Shaping a nanobody against a bacterial single-stranded DNA-binding protein

The target is a single-stranded DNA-binding protein from Oscillospiraceae, possibly just one domain of it: MNSVNIMGRIATDLTLRPVRSSAGVVLNFRVAVDRYAGGGKVTDFIRCTAWGKTAERICTYLTKGNMIAISGSLTTGEYIDRNNIRRFTTDVFVKDFYFTGDKFRRSNEQNSPVYDDLSDFEEV

The starting binder is a nanobody of 116 residues: QVQLVESGGGLVRTGGSLRLSCAASGSNLGYAIWKWYRQAPGLQREWIATIYVRGMIIYASSVEGRFTGSRENEETVYLYLNNLEPEDTAVYYCEVEDLMLDESYWGQGTQVTVSS

Co-folded model of the target and the binder:
């Protein structure tokens, strides 16, 4: 059993990258999740990876600063850094995501105040 | 129901340029994403570019730097084909996808032929 659920604010810009020469895409982003420890609040910046249609939906309906709820699983990876040191990573693989009451944005609505519709829950 | 019409194809010489357009009619397309594909005879359909709602555009590596997408409005996108080569000869297709309804619509295609 490998199941992760997190809720927090998107902490990075959302940039889709193509997977090879195909319509498939990947989205790497971080989610800021608050917890309380010791004498105050600590923010964890959790690495998340979404693929394909899920990545497109996140990038289409959400942006940096929006709240997001994610259901997924932990994945691990490794890389060699520029100092030739092996580094280990842990990412949340996004299976599903949910809106949390923030209103998703339409293209080019910069001439209107951003309206957060916190009275309604909207699902993609 | 969404209907798509591609246009702007034709015959050009190597090194030439074309502008393809895809026009849609139908439901609200403000959140739609638009994709360009091409298919040469005897080959599988090849993805070329995706145009996203907030203006992000991604390209296949085979065309990056030569092709440029743009979104004119909620119902029309363009694909500018520059520095065309004979290998770019294909039928070019437009797809519009409504991610909210999980629906996808295709046009009939427009022929691009690049002569030596």
């Amino acid at each position: 059993m490998n199941s992760v659920n997190i809720m927090g604010r998107i902490a990075t810009d959302l940039t889709l990258r193509p997977v090879r020469s195909s319509a498939g895409v990947v989205l790497n982003f971080r989610v800021a999740v608050d917890r309380y420890a010791g004498g105050g609040k600590v923010t964890d910046f959790i690495r998340c990876t979404a693929w394909g249609k899920t990545a497109e939906r996140i990038c289409t309906y959400l942006t940096k600063g929006n709240m997001i709820a994610i259901s997924g699983s932990l994945t691990t990876g490794e890389y060699i850094d520029r100092n030739n040191i092996r580094r280990f990573t842990t990412d949340v693989f996004v299976k599903d995501f949910y809106f949390t009451g923030d209103k998703f944005r339409r293209s080019n609505e910069q001439n209107s105040p951003v309206y957060d519709d916190l009275s309604d829950f909207e699902e993609v | 129901q969404v209907q798509l019409v591609e246009s702007g194809g034709g015959l050009v010489r190597t090194g030439g340029s074309l502008r393809l357009s895809c026009a849609a009619s139908g439901s609200n397309l403000g959140y739609a994403i638009w994709k360009w594909y091409r298919q040469a005879p005897g080959l599988q359909r090849e993805w070329i570019a995706t145009i996203y709602v907030r203006g992000m555009i991604i390209y296949a590596s085979s065309v990056e730097g030569r092709f440029t997408g743009s979104r004119e409005n909620e119902e029309t996108v363009y694909l500018y084909l520059n520095n065309l080569e004979p290998e770019d000869t294909a039928v070019y297709y437009c797809e519009v996808e409504d991610l909210m309804l999980d629906e996808s619509y295709w046009g009939q295609g427009t022929q691009v032929t690049v002569s030596s």

The site centres on a helical stretch of the target that presents the charged Lys53, Glu56 and Arg57, followed by Cys59, Thr60 and Tyr61. Loops flank it, including Thr15 to Ala23 and Phe104 to Asn108. Both chains are numbered sequentially, with no antibody numbering scheme. All structures and binding outcomes here are computer predictions, and none has been measured.

At the start, the binder's Lys35 in CDR1 and Tyr52 in CDR2 converge on target Glu56. In CDR3, Leu99 and Met100 lie along the helix while Glu97 and Asp102 meet its positive charges. Framework Trp47 and Ser61 touch the target loop around Ser21. Each step makes one or more swaps in the binder and is compared with the reference, the best design up to that point.

Step 1 makes p.Val53Leu in CDR2, and predicted binding is reduced. Valine packs against target Thr60, whereas leucine only grazes it, and binder Tyr31 loses its hydrogen bond to the backbone of target Arg106. The longer side chain, branching farther out, seems to fit this spot less well.

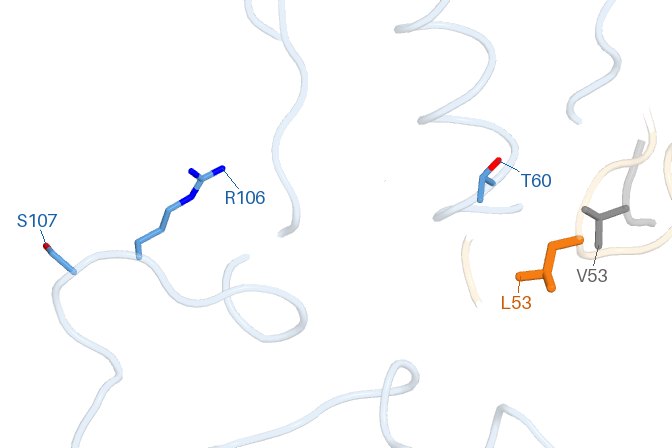
Close-up of p.Val53Leu near target Thr60, Arg106 and Ser107, with the old side chain gray, the new one orange and target residues blue. Here and below, any dashes link polar atoms that lie close in one sampled model; the description keeps to bonds found in a majority of the models.

Step 2 combines p.Ile33Val, p.Tyr52Lys, p.Leu99Ile and p.Asp102Glu, for a large predicted loss. The variant cannot be placed reliably, so only the old contacts offer clues. Binder Tyr52 packs on target Leu16 and hydrogen-bonds to Glu56, while binder Leu99 spans the helix face. Disturbing either could be costly.

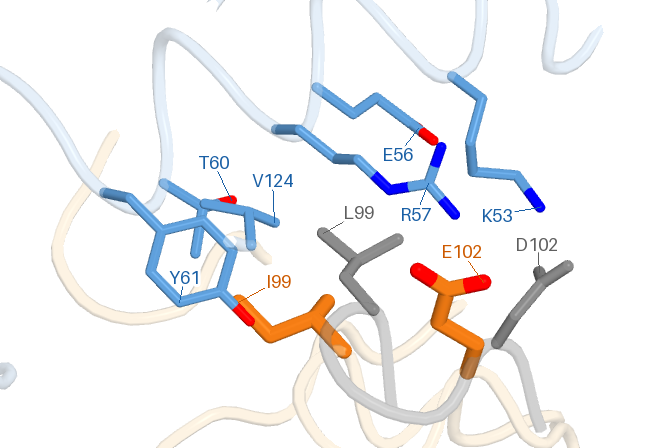
The swaps p.Leu99Ile and p.Asp102Glu, laid onto the reference pose beside target Lys53, Glu56, Arg57, Thr60 and Tyr61.

Step 3 brings p.Tyr31Asp, p.Thr50Tyr, p.Tyr52Trp and p.Val53Gln, and is far inferior by the score. No dependable pose emerges. Binder Thr50 and Tyr52 both sit by target Glu56, so enlarging them together may crowd it. Aspartate also removes the ring at binder position 31 that rests on target Tyr61.

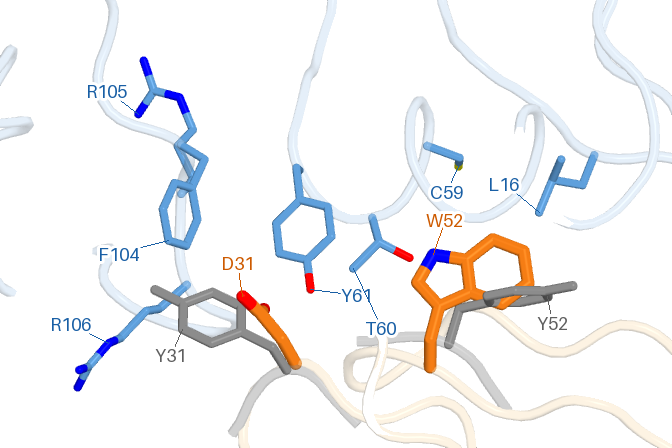
The swaps p.Tyr31Asp and p.Tyr52Trp, overlaid on the reference pose near target Leu16, Tyr61 and Arg105.

With p.Leu29Phe, p.Tyr31Gly, p.Ile33Leu and p.Val53Pro, step 4 gives a predicted loss. Binder Leu33 now packs on target Glu56 and Pro53 keeps the contact with Thr60, but Gly31, lacking a side chain, lets go of the target. Binder Arg54 and Met100 also lose hydrogen bonds, to target Cys59 and Tyr61 respectively. The damage is spread out and cannot be pinned on one swap.

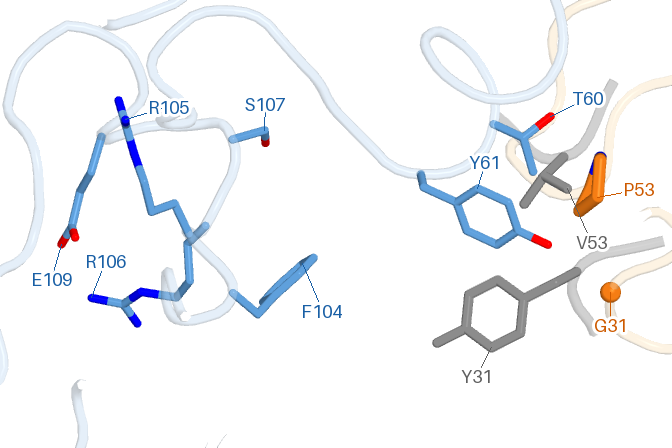
The swaps p.Tyr31Gly and p.Val53Pro near target Thr60, Tyr61, Arg105 and Arg106.

Step 5 tests p.Tyr31Gln alone, and predicted binding is essentially unchanged. Glutamine still packs on target Tyr61 but gives up tyrosine's contacts with Arg105 and Arg106. This CDR1 position apparently does not need an aromatic ring. The reference stays as it is.

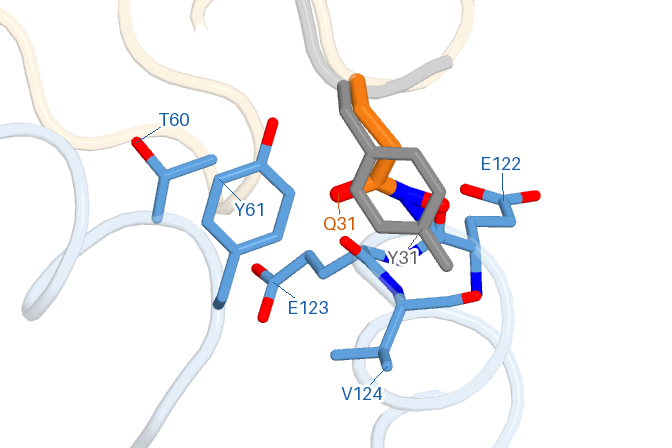
The swap p.Tyr31Gln near target Thr60 and Tyr61, with the old binder laid onto the new pose.

In step 6, p.Gly30Ser, p.Ile33Lys, p.Arg54Thr and p.Leu99Trp sharply reduce predicted binding, leaving the pose uncertain. Threonine is probably too short for the hydrogen bonds that binder Arg54 makes to the backbone of target Cys59, Thr60 and Leu62. Tryptophan may also be too bulky for leucine's place on the helix.

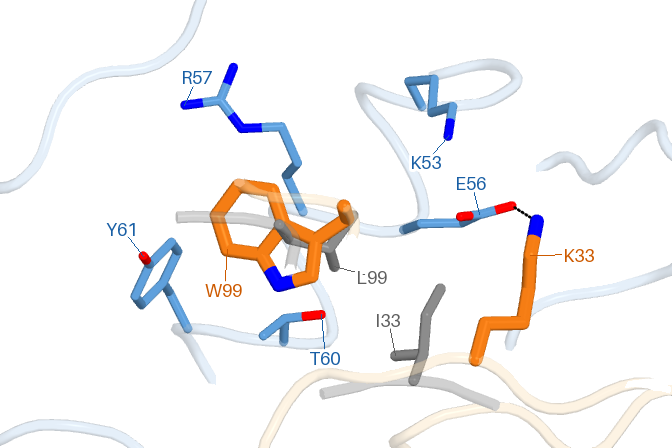
The swaps p.Leu99Trp and p.Ile33Lys beside target Lys53, Glu56, Arg57 and Thr60.

Step 7 pairs p.Gly30Ala with p.Lys35Arg, and the result is superior by the score. Binder Arg35 keeps lysine's salt bridge to target Glu56, and Ile33 now packs on that glutamate too, although Tyr31 loses its bond to target Arg106. Arginine's flat guanidinium group can pair well with a carboxylate, which may explain the gain. Ala30 has no lasting target contact but could help by stiffening CDR1. Both swaps enter the reference.

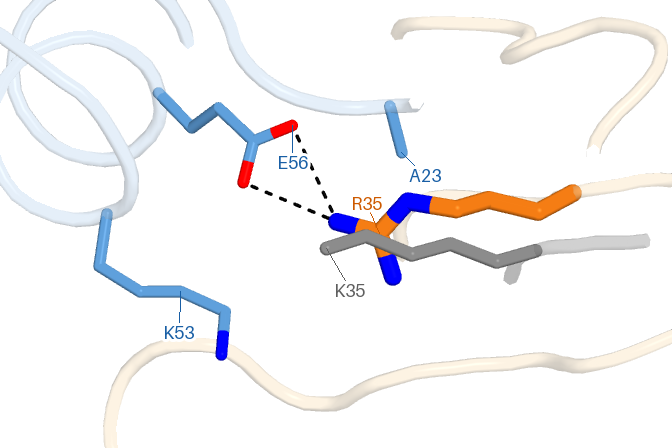
The swap p.Lys35Arg with target Ala23, Lys53 and Glu56.

Step 8, p.Tyr31Phe with p.Leu99Phe, comes out inferior by the score. Without the hydroxyl, binder Phe31 drops the hydrogen bond that Tyr31 makes to the backbone of target Arg105 in this reference. Binder Phe99 covers the same helix residues as leucine but lacks its backbone hydrogen bond to target Arg57. Much of the packing survives, so the lost polar contacts are a plausible cause.

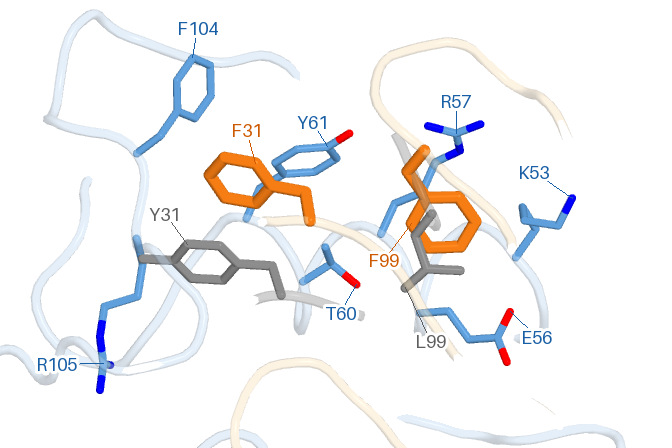
The swaps p.Leu99Phe and p.Tyr31Phe near target Arg57, Thr60, Tyr61 and Arg105.

Step 9 introduces p.Leu29Tyr and p.Arg35Tyr, and predicted binding falls steeply, with no trustworthy pose. Binder Leu29 has no regular contact with the target, so suspicion falls mainly on position 35, where a neutral ring cannot replace the salt bridge to target Glu56.

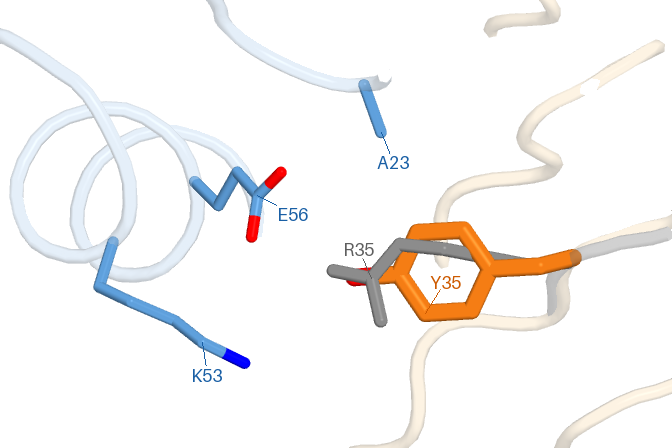
The swap p.Arg35Tyr beside target Ala23, Lys53 and Glu56.

For step 10 the swaps are p.Ala30Val, p.Arg35Leu, p.Tyr52Arg and p.Arg54Pro, and the predicted loss is large. The binder's placement is unresolved. Both of its polar partners for target Glu56 are replaced at once, and proline cannot donate Arg54's hydrogen bonds to the target backbone. A new positive charge at binder position 52 evidently does not compensate.

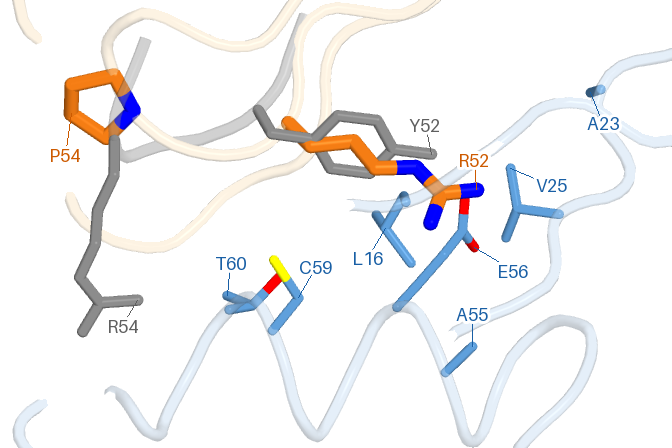
The swaps p.Arg54Pro and p.Tyr52Arg, laid onto the reference pose near target Leu16, Glu56, Cys59 and Thr60.

Step 11 makes p.Tyr52Leu and p.Leu99Ile, a variant far inferior by the score and without a credible pose. Both swaps keep hydrophobic character, but leucine cannot hydrogen-bond to target Glu56, and isoleucine's branch near the backbone may sit awkwardly against the helix. Step 2 also changed these positions together, so their effects remain entangled.

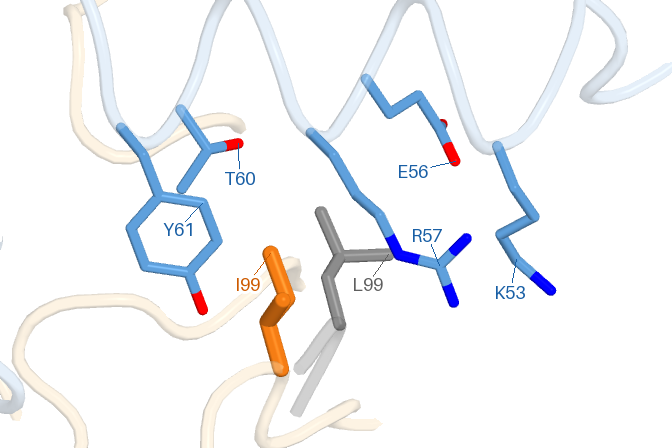
The swap p.Leu99Ile, overlaid on the reference pose by target Lys53, Glu56, Arg57 and Thr60.

Step 12 tries p.Tyr31Arg alone, and predicted binding is improved. Like tyrosine, arginine packs on target Tyr61 and hydrogen-bonds to the backbone of Arg105, but it adds a bond to the backbone of Thr60. Binder Val53 also regains its packing on target Thr60. Arginine's reach and multiple donors seem to let it bridge helix and loop, which glutamine did not do. Arg31 is carried forward.

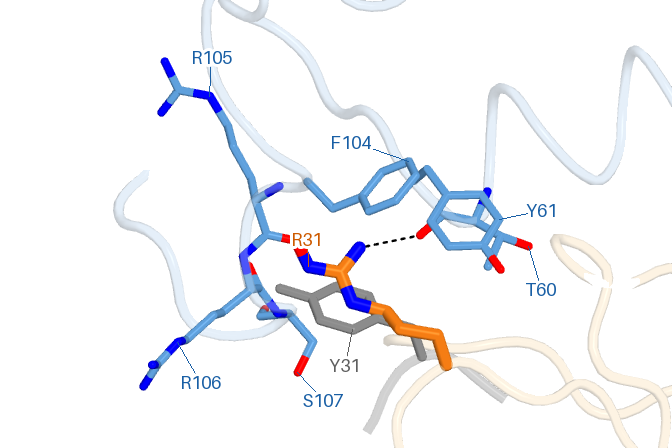
The swap p.Tyr31Arg among target Thr60, Tyr61, Phe104 and Arg105.

Step 13 combines p.Arg54Tyr, p.Met56Gln, p.Ile58Leu and p.Glu97Asp, for a predicted gain. Binder Tyr54 trades arginine's hydrogen bonds for packing on target Cys59, Thr60 and Arg105, and its backbone bonds to target Asn108, as does that of binder Val53. Binder Gln56 hydrogen-bonds to the backbone of target Leu16, which methionine's side chain cannot do. Binder Leu58 stays on target Pro18, and Asp97 keeps the salt bridge to target Lys53.

Some contacts with the helix lapse, including those of binder Val53 with target Thr60 and binder Leu99 with target Glu56. A closer fit of CDR2 to the flanking loops may outweigh them, though no swap is isolated. All four join the reference.

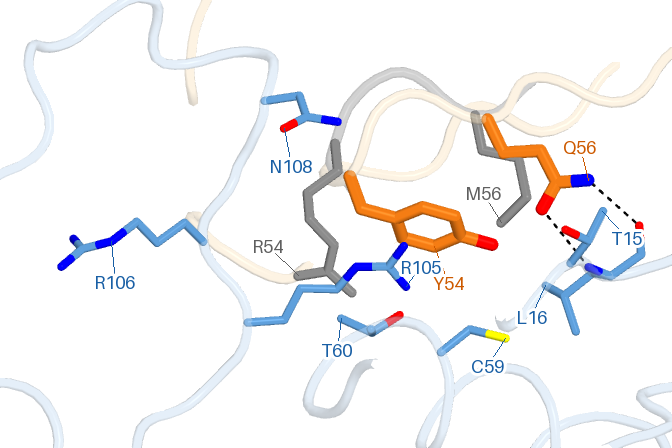
The swaps p.Arg54Tyr and p.Met56Gln near target Leu16, Cys59, Thr60 and Asn108, with the old binder laid onto the new pose.

Step 14 is p.Ile57Val, which leaves predicted binding about level. Neither side chain at this CDR2 position makes steady contact with the target, so trimming a carbon probably matters little. The reference keeps isoleucine.

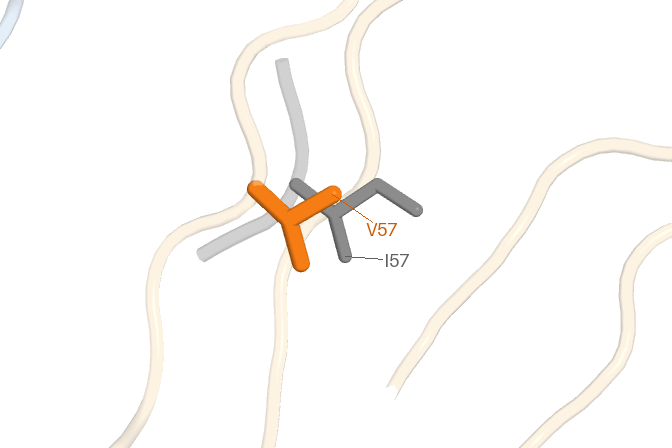
The swap p.Ile57Val, with no target residue close enough to be drawn.

In step 15, p.Tyr52His, p.Val53Pro, p.Gly55Ala and p.Gln56Phe greatly reduce predicted binding. The pose shifts. Binder His52 and Phe56 still pack on target Leu16, but their predecessors' hydrogen bonds, to target Glu56 and Leu16 respectively, are gone. Pro53, which has no backbone NH, loses the link to target Asn108. Extra CDR3 packing on the helix seems a poor exchange for these bonds.

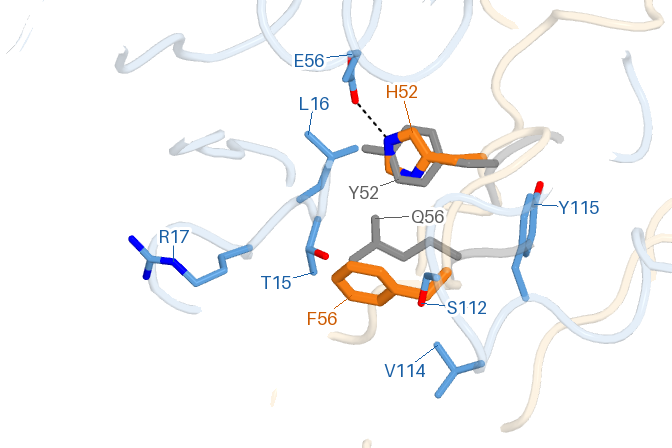
The swaps p.Tyr52His and p.Gln56Phe near target Thr15, Leu16 and Glu56, with the old binder laid onto the new pose.

Step 16 joins p.Ala30Met to p.Tyr52Glu and proves far inferior by the score. No convincing pose is found. Binder Ala30 does not steadily touch the target, making position 52 the likelier cause: glutamate removes the ring that rests on target Leu16 and puts a negative charge next to target Glu56.

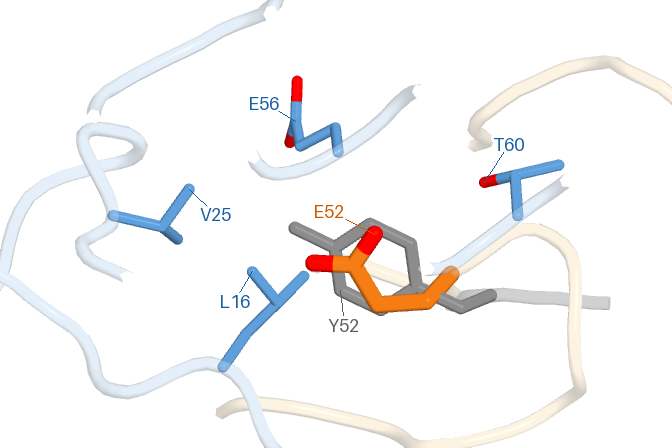
The swap p.Tyr52Glu, laid onto the reference pose near target Leu16, Val25, Glu56 and Thr60.

Step 17 makes p.Ile33Ala and p.Asp102Thr, and predicted binding is improved. Binder Ala33 only brushes target Glu56, and Thr102 surrenders aspartate's salt bridges to target Lys53 and Arg57. Meanwhile, binder Leu99 trades packing on those two residues for Glu56, and binder Met100 settles on target Arg57 and Tyr61. The contacts do not clearly explain the gain, though the swaps may free CDR3 to reseat. Both pass into the reference.

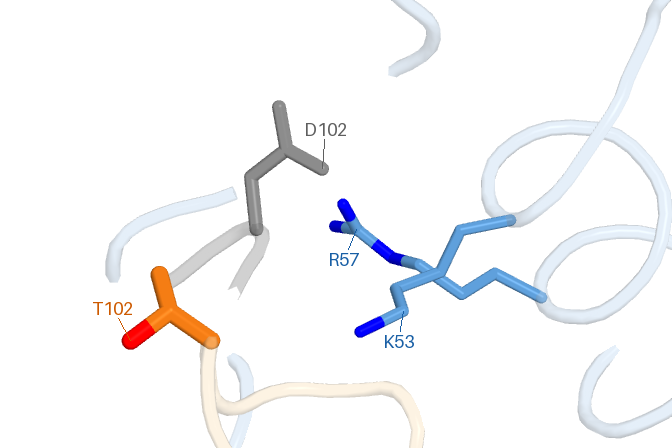
The swap p.Asp102Thr beside target Lys53 and Arg57.

Step 18 applies p.Val53Pro, p.Tyr54Asp, p.Asp97Leu and p.Thr102Tyr, with a large predicted loss. The pose moves, binder Pro53 loses the bond to target Asn108, Asp54 hardly reaches the target, and Leu97 cannot pair with target Lys53. Binder Arg31 also loses its bonds to the target backbone. Tyr102 packs on target Lys53 and hydrogen-bonds to Glu56, apparently too little to make up the difference.

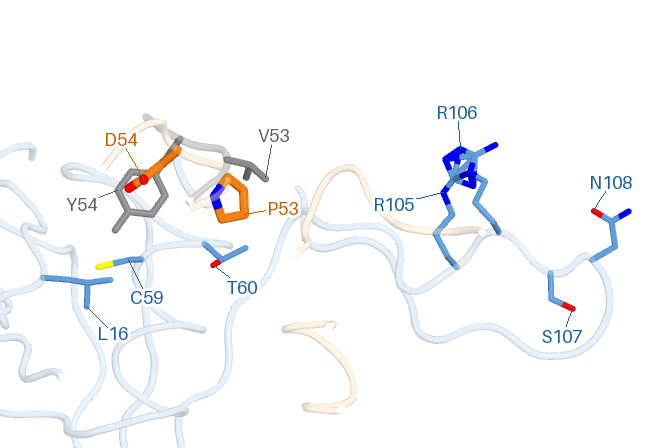
The swaps p.Tyr54Asp and p.Val53Pro near target Cys59, Thr60, Arg105 and Asn108.

Step 19 pairs p.Gln56Phe with p.Thr102Tyr, and predicted binding is much reduced. Binder Phe56 packs on target Leu16 but cannot bond to its backbone. Tyr102 gains contacts with target Lys53 and Arg57, yet binder Met100 loses its packing on Arg57 and binder Leu101 its backbone hydrogen bond to Lys53. Either ring could be responsible, and each appeared in an earlier heavy loss.

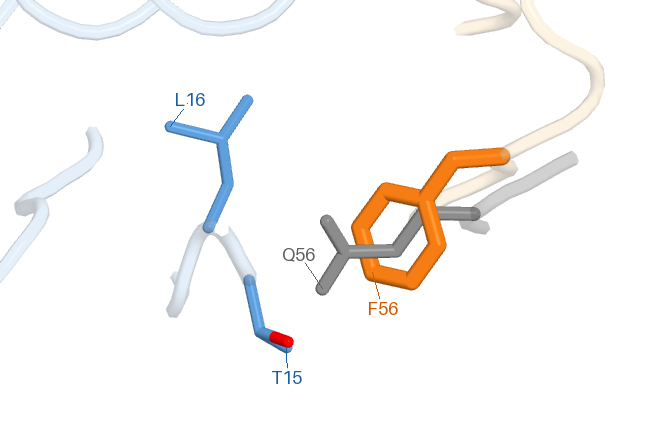
The swap p.Gln56Phe beside target Thr15 and Leu16.

The best design overall is the one from step 17, far superior to the start by the score and with a confidently predicted interface. It carries p.Gly30Ala, p.Tyr31Arg, p.Ile33Ala, p.Lys35Arg, p.Arg54Tyr, p.Met56Gln, p.Ile58Leu, p.Glu97Asp and p.Asp102Thr.

Its sequence is: QVQLVESGGGLVRTGGSLRLSCAASGSNLARAAWRWYRQAPGLQREWIATIYVYGQILYASSVEGRFTGSRENEETVYLYLNNLEPEDTAVYYCEVDDLMLTESYWGQGTQVTVSS

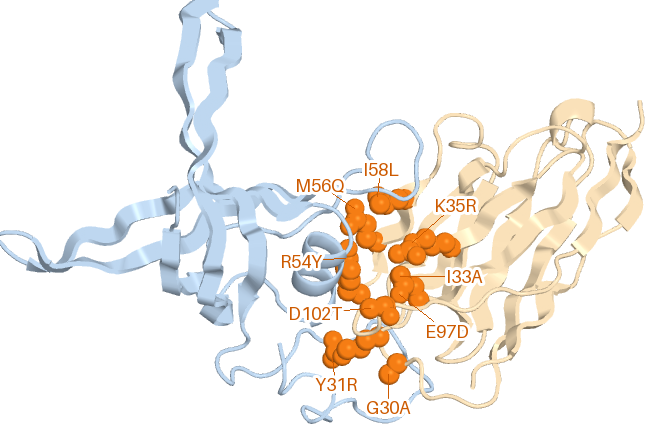
The whole final complex, with the target pale blue, the binder pale orange and side chains that differ from the start shown as orange spheres.

The predictions favor a binder that meets target Glu56 with both a positive charge at position 35 and the hydroxyl of Tyr52, whose ring also covers target Leu16. Every variant that replaces Tyr52 or removes that charge fares far worse, although always alongside other swaps. At binder position 31 they favor arginine, the only gain traced to a single swap, which reaches the backbone of target Thr60 and Arg105.

Around this core, the favored CDR2 has valine at 53, bonding through its backbone to target Asn108, a ring at 54 over target Cys59 and Thr60, and a polar side chain at 56 for the backbone of target Leu16. Binder Trp47 and Leu58 cover target Pro18. In CDR3, the favored arrangement is an acid at 97 facing target Lys53, Leu99 and Met100 against the helix, and a small residue at 102, whose original salt bridges appear dispensable. The predictions argue against leucine or proline at binder position 53, rings at 56, 99 or 102, and, more generally, bulk added at the cost of a well-placed hydrogen bond.